Client: The target is a DUF5678 domain-containing protein from unclassified Candidatus Altiarchaeales, possibly just one domain of it: MESYLNIHEGALKDFREDVKYFIDHKDELTEKYPNNWVGIYHHRVVGVNKDLNTLIGDLAKHGISPGKAVVEYLSTKETIMIL

The starting binder is this nanobody: QVQLVESGGGPVEAGGSLRLSCAASGRTSGYYLMAWFRQAPGKEREFLSVLTRGGPAASIADSVKGRFTMSRDPAKITVYLQMNGLKPEDTAVYYCAADKVVGSNDDDDDDDLIDWGQGTQVTVSS

Backbone model:
């Protein structure tokens, strides 16, 4: 079986599980931090900031590569990419 | 299901650049991770990059870090793979993938399915 789990189980699985965390907590996080960027890494909120570049810098300071974290915008507007 | 169409492949000389595109279509209420993979002749499919739906940052494989960059156009349902400093070992079929993610209280069978494009050939000559 050539599923993505067999090819890149660790890295993609971590991303996928952190996206699940975001989906599960999106409404709570948006109510708490409206119109902020959130960083999620290993099932934890690891940063919140109104400015994306600041959040990315904070992640790097704490040893978290920004490309390894799930970074999402907590929009109070009803606009979601189809994908 | 998401339909994916890759484009932008072709022959290129070593040291050159290519920009691959993946156009996504299909109406769904799911959250999808978009990713690039490649498969060289006789080798297993190799993960290259993944981008979250709402985030601007991408995770990228160490083998191509510094040379390949994944991005998206928020105004379009399109993701890109910018490939610079191409080498003959980059010769492969490049695939776009969409991986649906569901919440923890959702046990949809589609949670483990990946939608794949048909691929686009990149051939790097020395």
């Amino acid at each position: 079986m050539e599923s993505y789990l067999n090819i890149h189980e660790g890295a993609l699985k971590d991303f996928r599980e952190d996206v699940k965390y975001f989906i599960d907590h999106k409404d709570e996080l948006t109510e708490k931090y409206p119109n902020n960027w959130v960083g999620i890494y290993h099932h934890r909120v690891v940063g919140v900031n109104k400015d994306l570049n600041t959040l990315i810098g904070d992640l790097a300071k704490h040893g978290i590569s920004p490309g390894k974290a799930v970074v999402e915008y907590l929009s109070t507007k009803e606009t979601i990419m189809i994908l | 299901q998401v339909q994916l169409v890759e484009s932008g492949g072709g022959p290129v000389e070593a040291g050159g650049s290519l920009r691959l595109s993946c156009a996504a279509s299909g109406r769904t209420s799911g959250y999808y991770l978009m990713a690039w993979f490649r498969q060289a002749p006789g080798k297993e499919r190799e993960f290259l990059s993944v981008l979250t739906r709402g985030g601007p940052a991408a995770s990228i494989a160490d083998s191509v870090k510094g040379r390949f960059t994944m991005s998206r156009d928020p105004a379009k349902i399109t993701v890109y793979l910018q490939m610079n400093g191409l080498k003959p070992e980059d010769t492969a079929v490049y695939y776009c993938a969409a991986d649906k993610v569901v919440g923890s209280n959702d046990d949809d069978d589609d949670d483990d399915l990946i939608d794949w494009g048909q691929g686009t050939q990149v051939t790097v000559s020395s």

Where does it sit?

Consultant: The structures are computer models, and every binding effect is predicted from them rather than measured. Numbering runs sequentially along each chain, without an antibody scheme.

The binder's CDR1 covers a hydrophobic helix face formed by target Phe15, Val19, Phe22 and Ile23. CDR2 lies along the target strand from Val70 to Glu72, while aspartates in CDR3 pair with target Arg16 and Lys20. Several framework and CDR1 residues gather around Leu83, at the target's tail.

Client: What happens with Tyr32Arg and Val102Thr in the binder?

Consultant: That variant ranks worse than the start. Tyr32 in CDR1 originally rests against target Leu83, and Val102 in CDR3 grazes target Lys20 and Ile23. A charge may suit the leucine less than an aromatic ring does, but the variant cannot be placed reliably, and neither change is isolated.

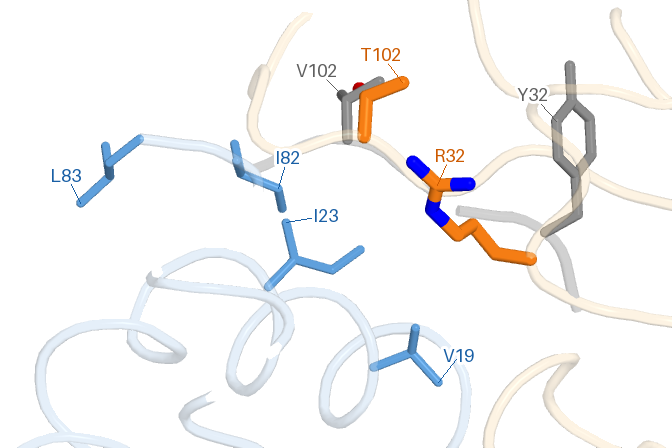
Tyr32Arg and Val102Thr are shown with target Val19, Ile23, Ile82 and Leu83, with old side chains gray, new ones orange and target residues blue. Only one of the repeated predictions is pictured each time, with dashes for its possible hydrogen bonds; only those that persist from model to model count as bonds in the text.

Client: And Thr52Ser?

Consultant: It is predicted to be harmless, with no gain, so the start remains the incumbent. Thr52 in CDR2 touches target Phe15 and Val70. Serine, a methyl group smaller, keeps only Phe15, and binder Phe37 and Phe47 stop packing against target His8. The methyl appears dispensable.

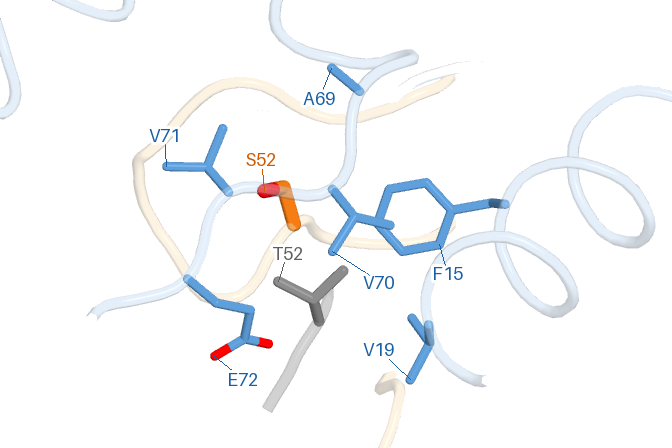
Thr52Ser is shown with target Phe15, Val19 and Ala69 through Glu72.

Client: What about Thr52Ile with Ala58Pro?

Consultant: The modelled interaction gets much weaker. Isoleucine replaces the threonine hydroxyl with extra hydrocarbon beside target Phe15 and Val70, while proline stiffens CDR2 where alanine only brushes target Gly67. Crowding or backbone strain is conceivable, though there is no trustworthy pose to show either.

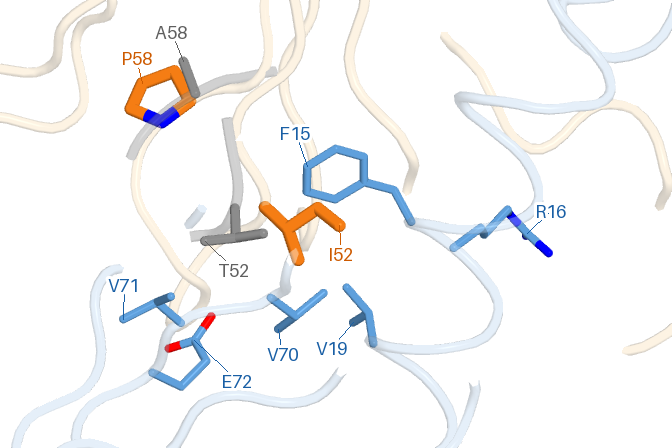
Thr52Ile and Ala58Pro are laid onto the earlier pose, with target Phe15, Val19 and Val70.

Client: How does Ala58Pro do alone?

Consultant: It ranks about level with the incumbent and is not kept. Proline skims target Gly67 just as alanine does, although binder Phe37 loses target His8. This points to Thr52Ile, alone or in combination, as the trouble in the pair, perhaps because room near target Phe15 is limited.

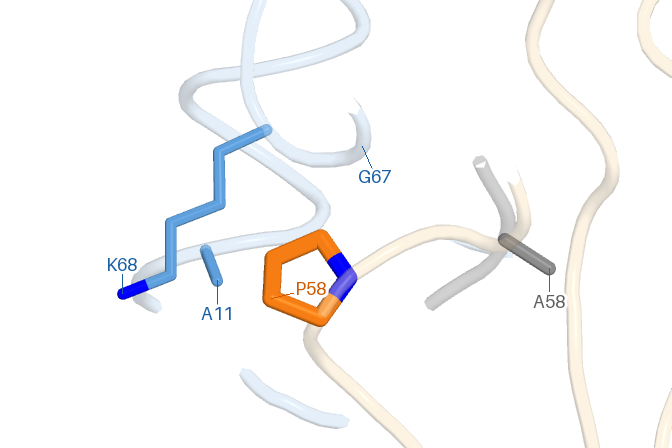
Ala58Pro is shown with target Ala11, Gly67 and Lys68, the old binder laid onto the new pose.

Client: Suppose the changes are Leu33Gln and Lys100Gln.

Consultant: Predicted affinity is far lower. Leu33 in CDR1 normally nestles against target Phe15, Arg16 and Val19, whereas Lys100 in CDR3 hydrogen-bonds to Arg16 through its backbone, which glutamine could also do. I therefore suspect the polar amide on the hydrophobic patch, but the changes come together and the new contacts are uncertain.

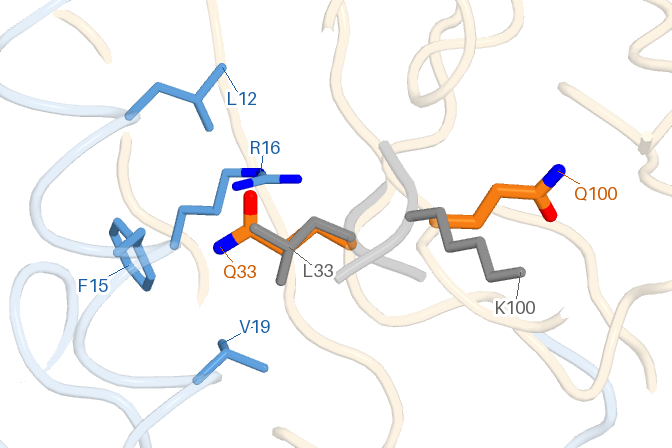
Leu33Gln and Lys100Gln are laid onto the earlier pose, with target Leu12, Phe15, Arg16 and Val19.

Client: What does Tyr32Arg do alongside Gly55Asp?

Consultant: The pair is predicted to weaken binding greatly. It removes the tyrosine ring from target Leu83 and alters the CDR2 glycine that bonds backbone to backbone with target Val71. Glycine allows conformations that aspartate may resist, so that pairing could suffer. Without a dependable model of the complex, this remains a guess.

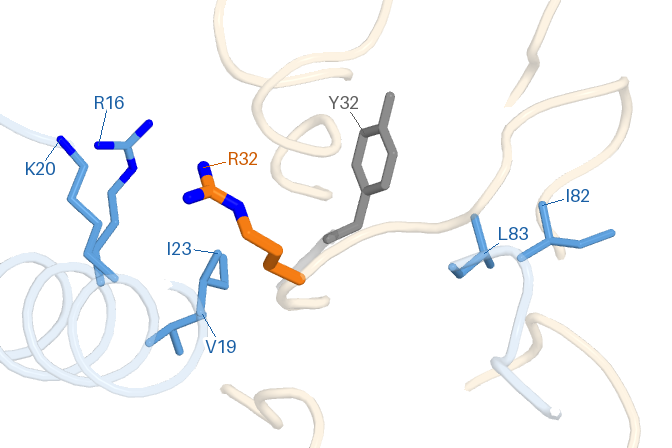
Tyr32Arg is laid onto the earlier pose, with target residues including Val19, Ile23, Ile82 and Leu83.

Client: And Gly30Ile with Asp99Ala?

Consultant: Together they are predicted to be harmful. Gly30 in CDR1 lies at the edge of contact with target Ile82, and Asp99 in CDR3 touches target Tyr4 and forms a salt bridge with Arg16. The variant adds bulk at one site and removes charge at the other, but its placement is too uncertain to explain the loss.

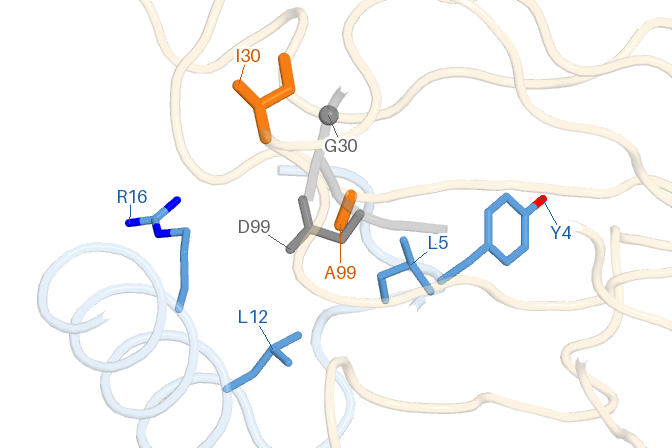
Asp99Ala and Gly30Ile are shown with target Tyr4, Leu5, Leu12 and Arg16.

Client: What comes of Asp111Asn?

Consultant: Predicted affinity is essentially unchanged, and the start stays the incumbent. Asp111 in CDR3 has salt bridges to target Arg16 and Lys20, plus a backbone hydrogen bond to Arg16, while neutral asparagine holds no consistent contact. Binder Asp110 takes over both bridges, which may cushion the loss.

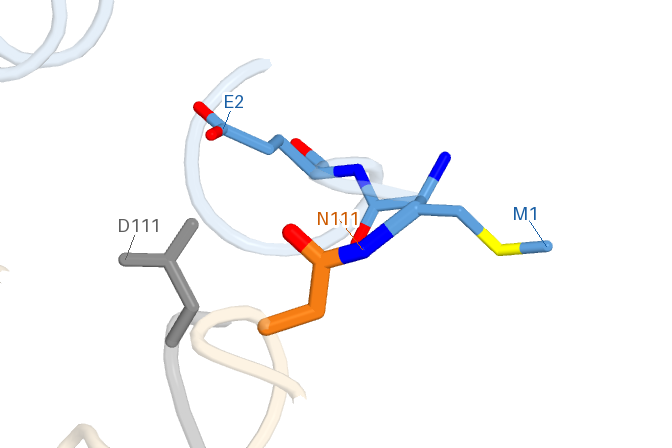
Asp111Asn is shown with target Met1 and Glu2, the old binder laid onto the new pose.

Client: And Gly54Gln together with Asp111Asn?

Consultant: The modelled interaction gets stronger, and both changes enter the incumbent. In CDR2, Gly54's backbone hydrogen bond to target Glu72 gives way to glutamine lying against that residue. Asn111 now touches target Tyr4, binder Asp99 hydrogen-bonds to target His8, and binder Ile114 meets target Ile7. Since Asp111Asn alone is neutral, the glutamine probably matters, perhaps by covering more of the strand, though it may need its partner.

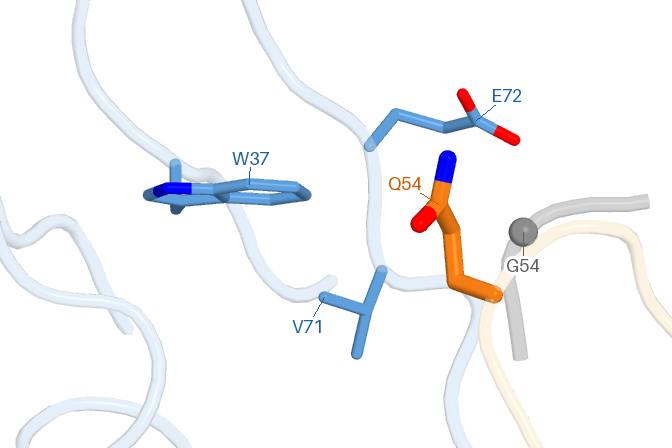
Gly54Gln is shown with target Trp37, Val71 and Glu72, the old binder laid onto the new pose.

Client: How do Ser59Asp and Asp109Asn fare?

Consultant: They leave the ranking about where it is and are not adopted. Ser59 in CDR2 hardly reaches target Ala11, whereas aspartate forms a salt bridge with target Lys68. Position 109 in CDR3 has no lasting contact either way. The bridge may only repay the cost of pulling water away from the charges.

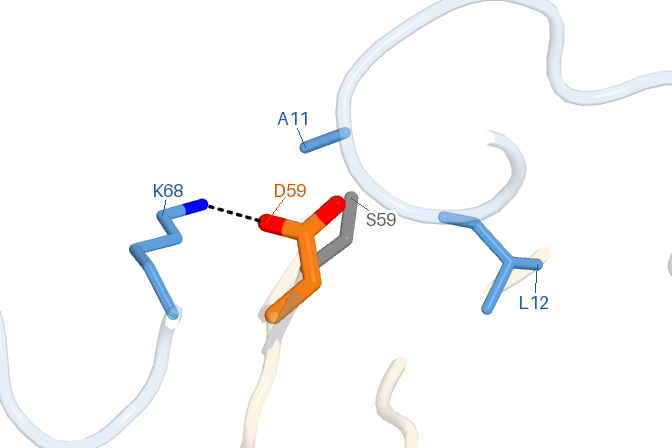
Ser59Asp is shown with target Ala11, Leu12 and Lys68.

Client: What about Ser59Ala?

Consultant: The modelled interaction is about as strong as before, so the incumbent stands. In place of serine's faint contact with target Ala11, alanine makes a backbone hydrogen bond to the backbone of target Gly67. Binder Gln54 also gains a hydrogen bond to target Glu72. The serine hydroxyl seems unnecessary, and the new bonds bring no evident benefit.

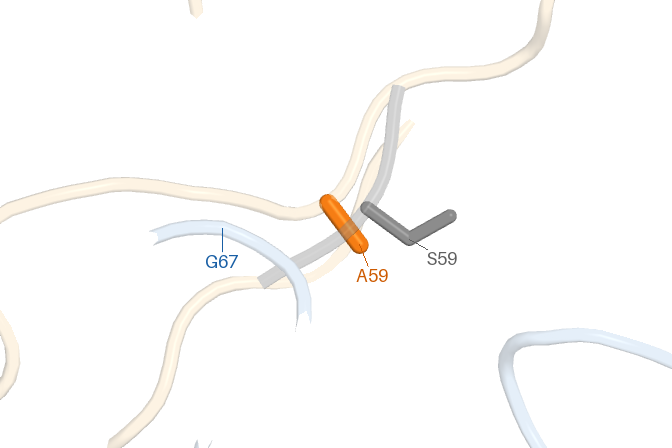
Ser59Ala is shown with target Gly67, the old binder laid onto the new pose.

Client: And Asp99Val?

Consultant: It is predicted to be harmless, though it is not carried forward. Valine gives up the hydrogen bond to target His8 and the packing and salt bridge with Arg16, and binder Lys100 loses its backbone bond to that arginine. The contacts do not explain why this costs so little. It does caution against blaming the earlier Gly30Ile and Asp99Ala result on the lost charge.

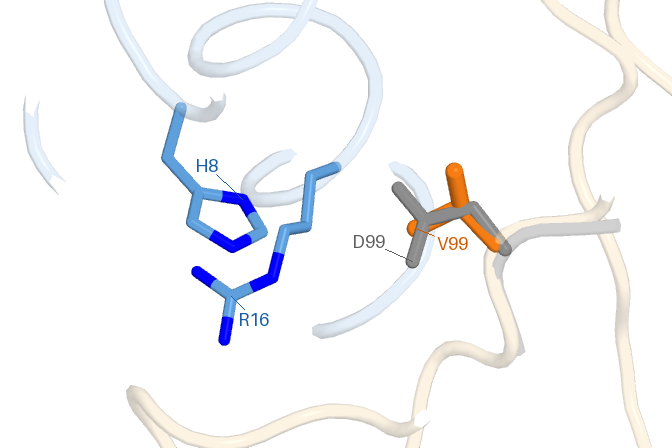
Asp99Val is shown with target His8 and Arg16.

Client: What does Ile114Val do?

Consultant: Predicted affinity holds steady, and isoleucine stays. Both branched side chains reach target Ile7 from CDR3, and the variant adds a hydrogen bond from binder Asn111 to target His8. This hydrophobic contact apparently tolerates one carbon fewer.

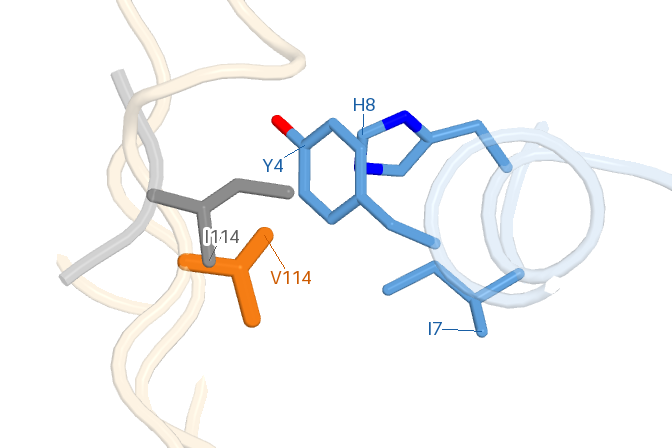
Ile114Val is shown with target Tyr4, Ile7 and His8.

Client: How about Arg27Asn with Val101Tyr?

Consultant: This variant ranks worse than the incumbent. In CDR1, asparagine loses the arginine's contact with target Ile82. In CDR3, Val101 fits among target Arg16, Val19, Lys20 and Ile23, but tyrosine retains only Lys20. The binder shifts, and its Tyr31 loses target Val19, Phe22 and the hydrogen bond to Glu72. The new ring may be too large for the valine's niche, although Arg27Asn could contribute.

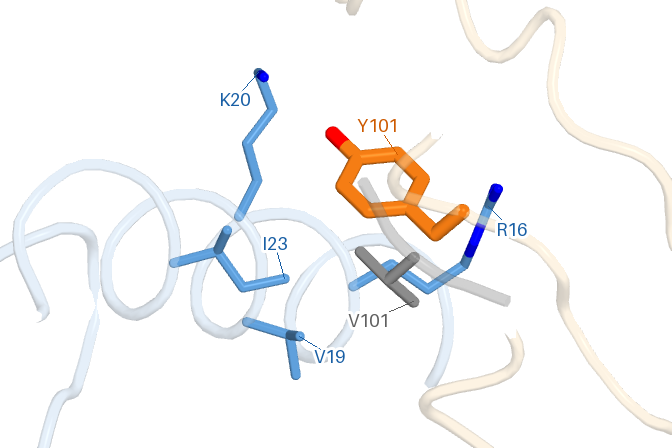
Val101Tyr is shown with target Arg16, Val19, Lys20 and Ile23.

Client: What if Thr52Ser and Ala58Pro are combined?

Consultant: They are predicted to strengthen binding, and both join the incumbent. Serine keeps threonine's contact with target Phe15. Ala58 also touches that ring in this background, while proline leaves it and just brushes target Gly67. Binder Gln54 gains a hydrogen bond to target Glu72.

Each change is neutral in the starting design, so the benefit may depend on their pairing or on the changes already adopted. A smaller side chain and a stiffer backbone could help CDR2 settle along the strand.

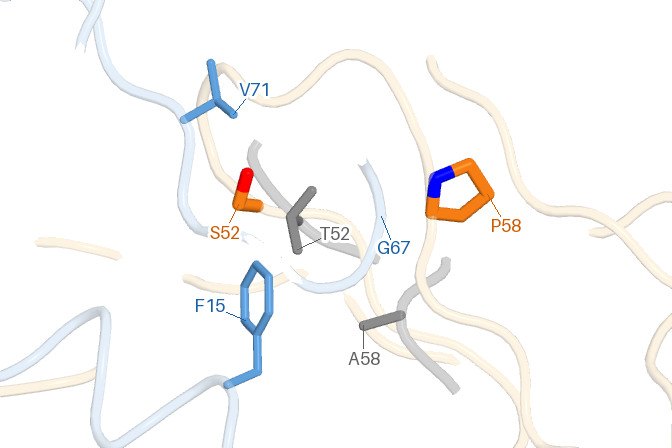
Thr52Ser and Ala58Pro are shown with target Phe15, Gly67 and Val71.

Client: And Ser59Leu?

Consultant: Predicted affinity is higher, and the change is kept. Serine only skirts target Ala11, Gly67 and Lys68, whereas leucine sits against all of them and Phe15. Binder Val50 also gains contact with that ring, while a few contacts lapse, including binder Val2 with target Leu83. Since aspartate and alanine bring no gain here in an earlier background, the likely advantage is a nonpolar side chain long enough to fill the space.

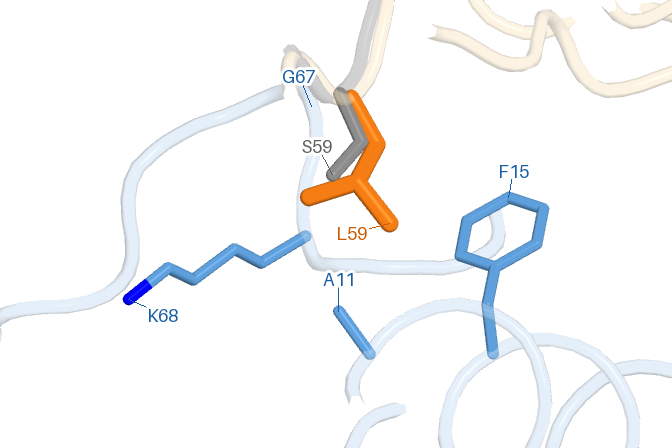
Ser59Leu is shown with target Ala11, Phe15, Gly67 and Lys68.

Client: Which design is best overall?

Consultant: The one carrying Thr52Ser, Gly54Gln, Ala58Pro, Ser59Leu and Asp111Asn. It ranks far better than the start, and its interface is predicted with confidence. Its sequence is: QVQLVESGGGPVEAGGSLRLSCAASGRTSGYYLMAWFRQAPGKEREFLSVLSRQGPAPLIADSVKGRFTMSRDPAKITVYLQMNGLKPEDTAVYYCAADKVVGSNDDDDDNDLIDWGQGTQVTVSS

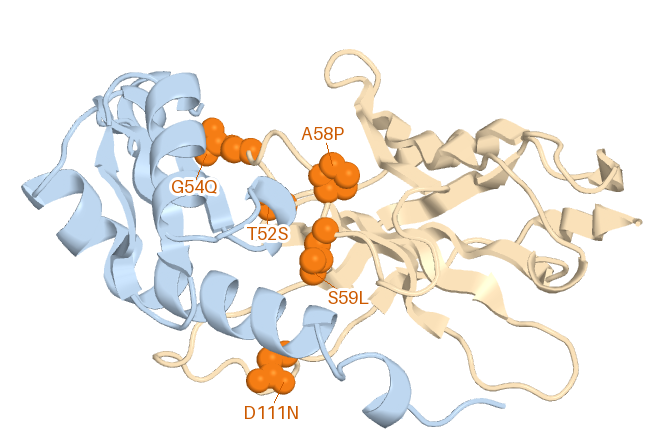
The whole final complex is shown with the target pale blue, the binder pale orange and the side chains that differ from the start as orange spheres.

Client: So what does this target want from a binder?

Consultant: The predictions favor hydrophobic cover for the target helix from Phe15 to Ile23, supplied by binder Tyr31, Leu33, Val50 and a compact Val101, with Leu59 filling the space beside target Phe15. Along the target strand, they favor a small residue at binder position 52 paired with Pro58, glutamine at 54 against target Glu72, and Gly55 bonded to the backbone of target Val71. CDR3 adds polar contacts to target His8, Arg16 and Asp24, but the charges at binder positions 99 and 111 appear optional.

They argue against extra bulk at binder positions 30, 52 and 101, a polar residue at 33, arginine at 32 and aspartate at 55, although each warning comes from paired changes. An added salt bridge or hydrogen bond does not by itself promise higher predicted affinity.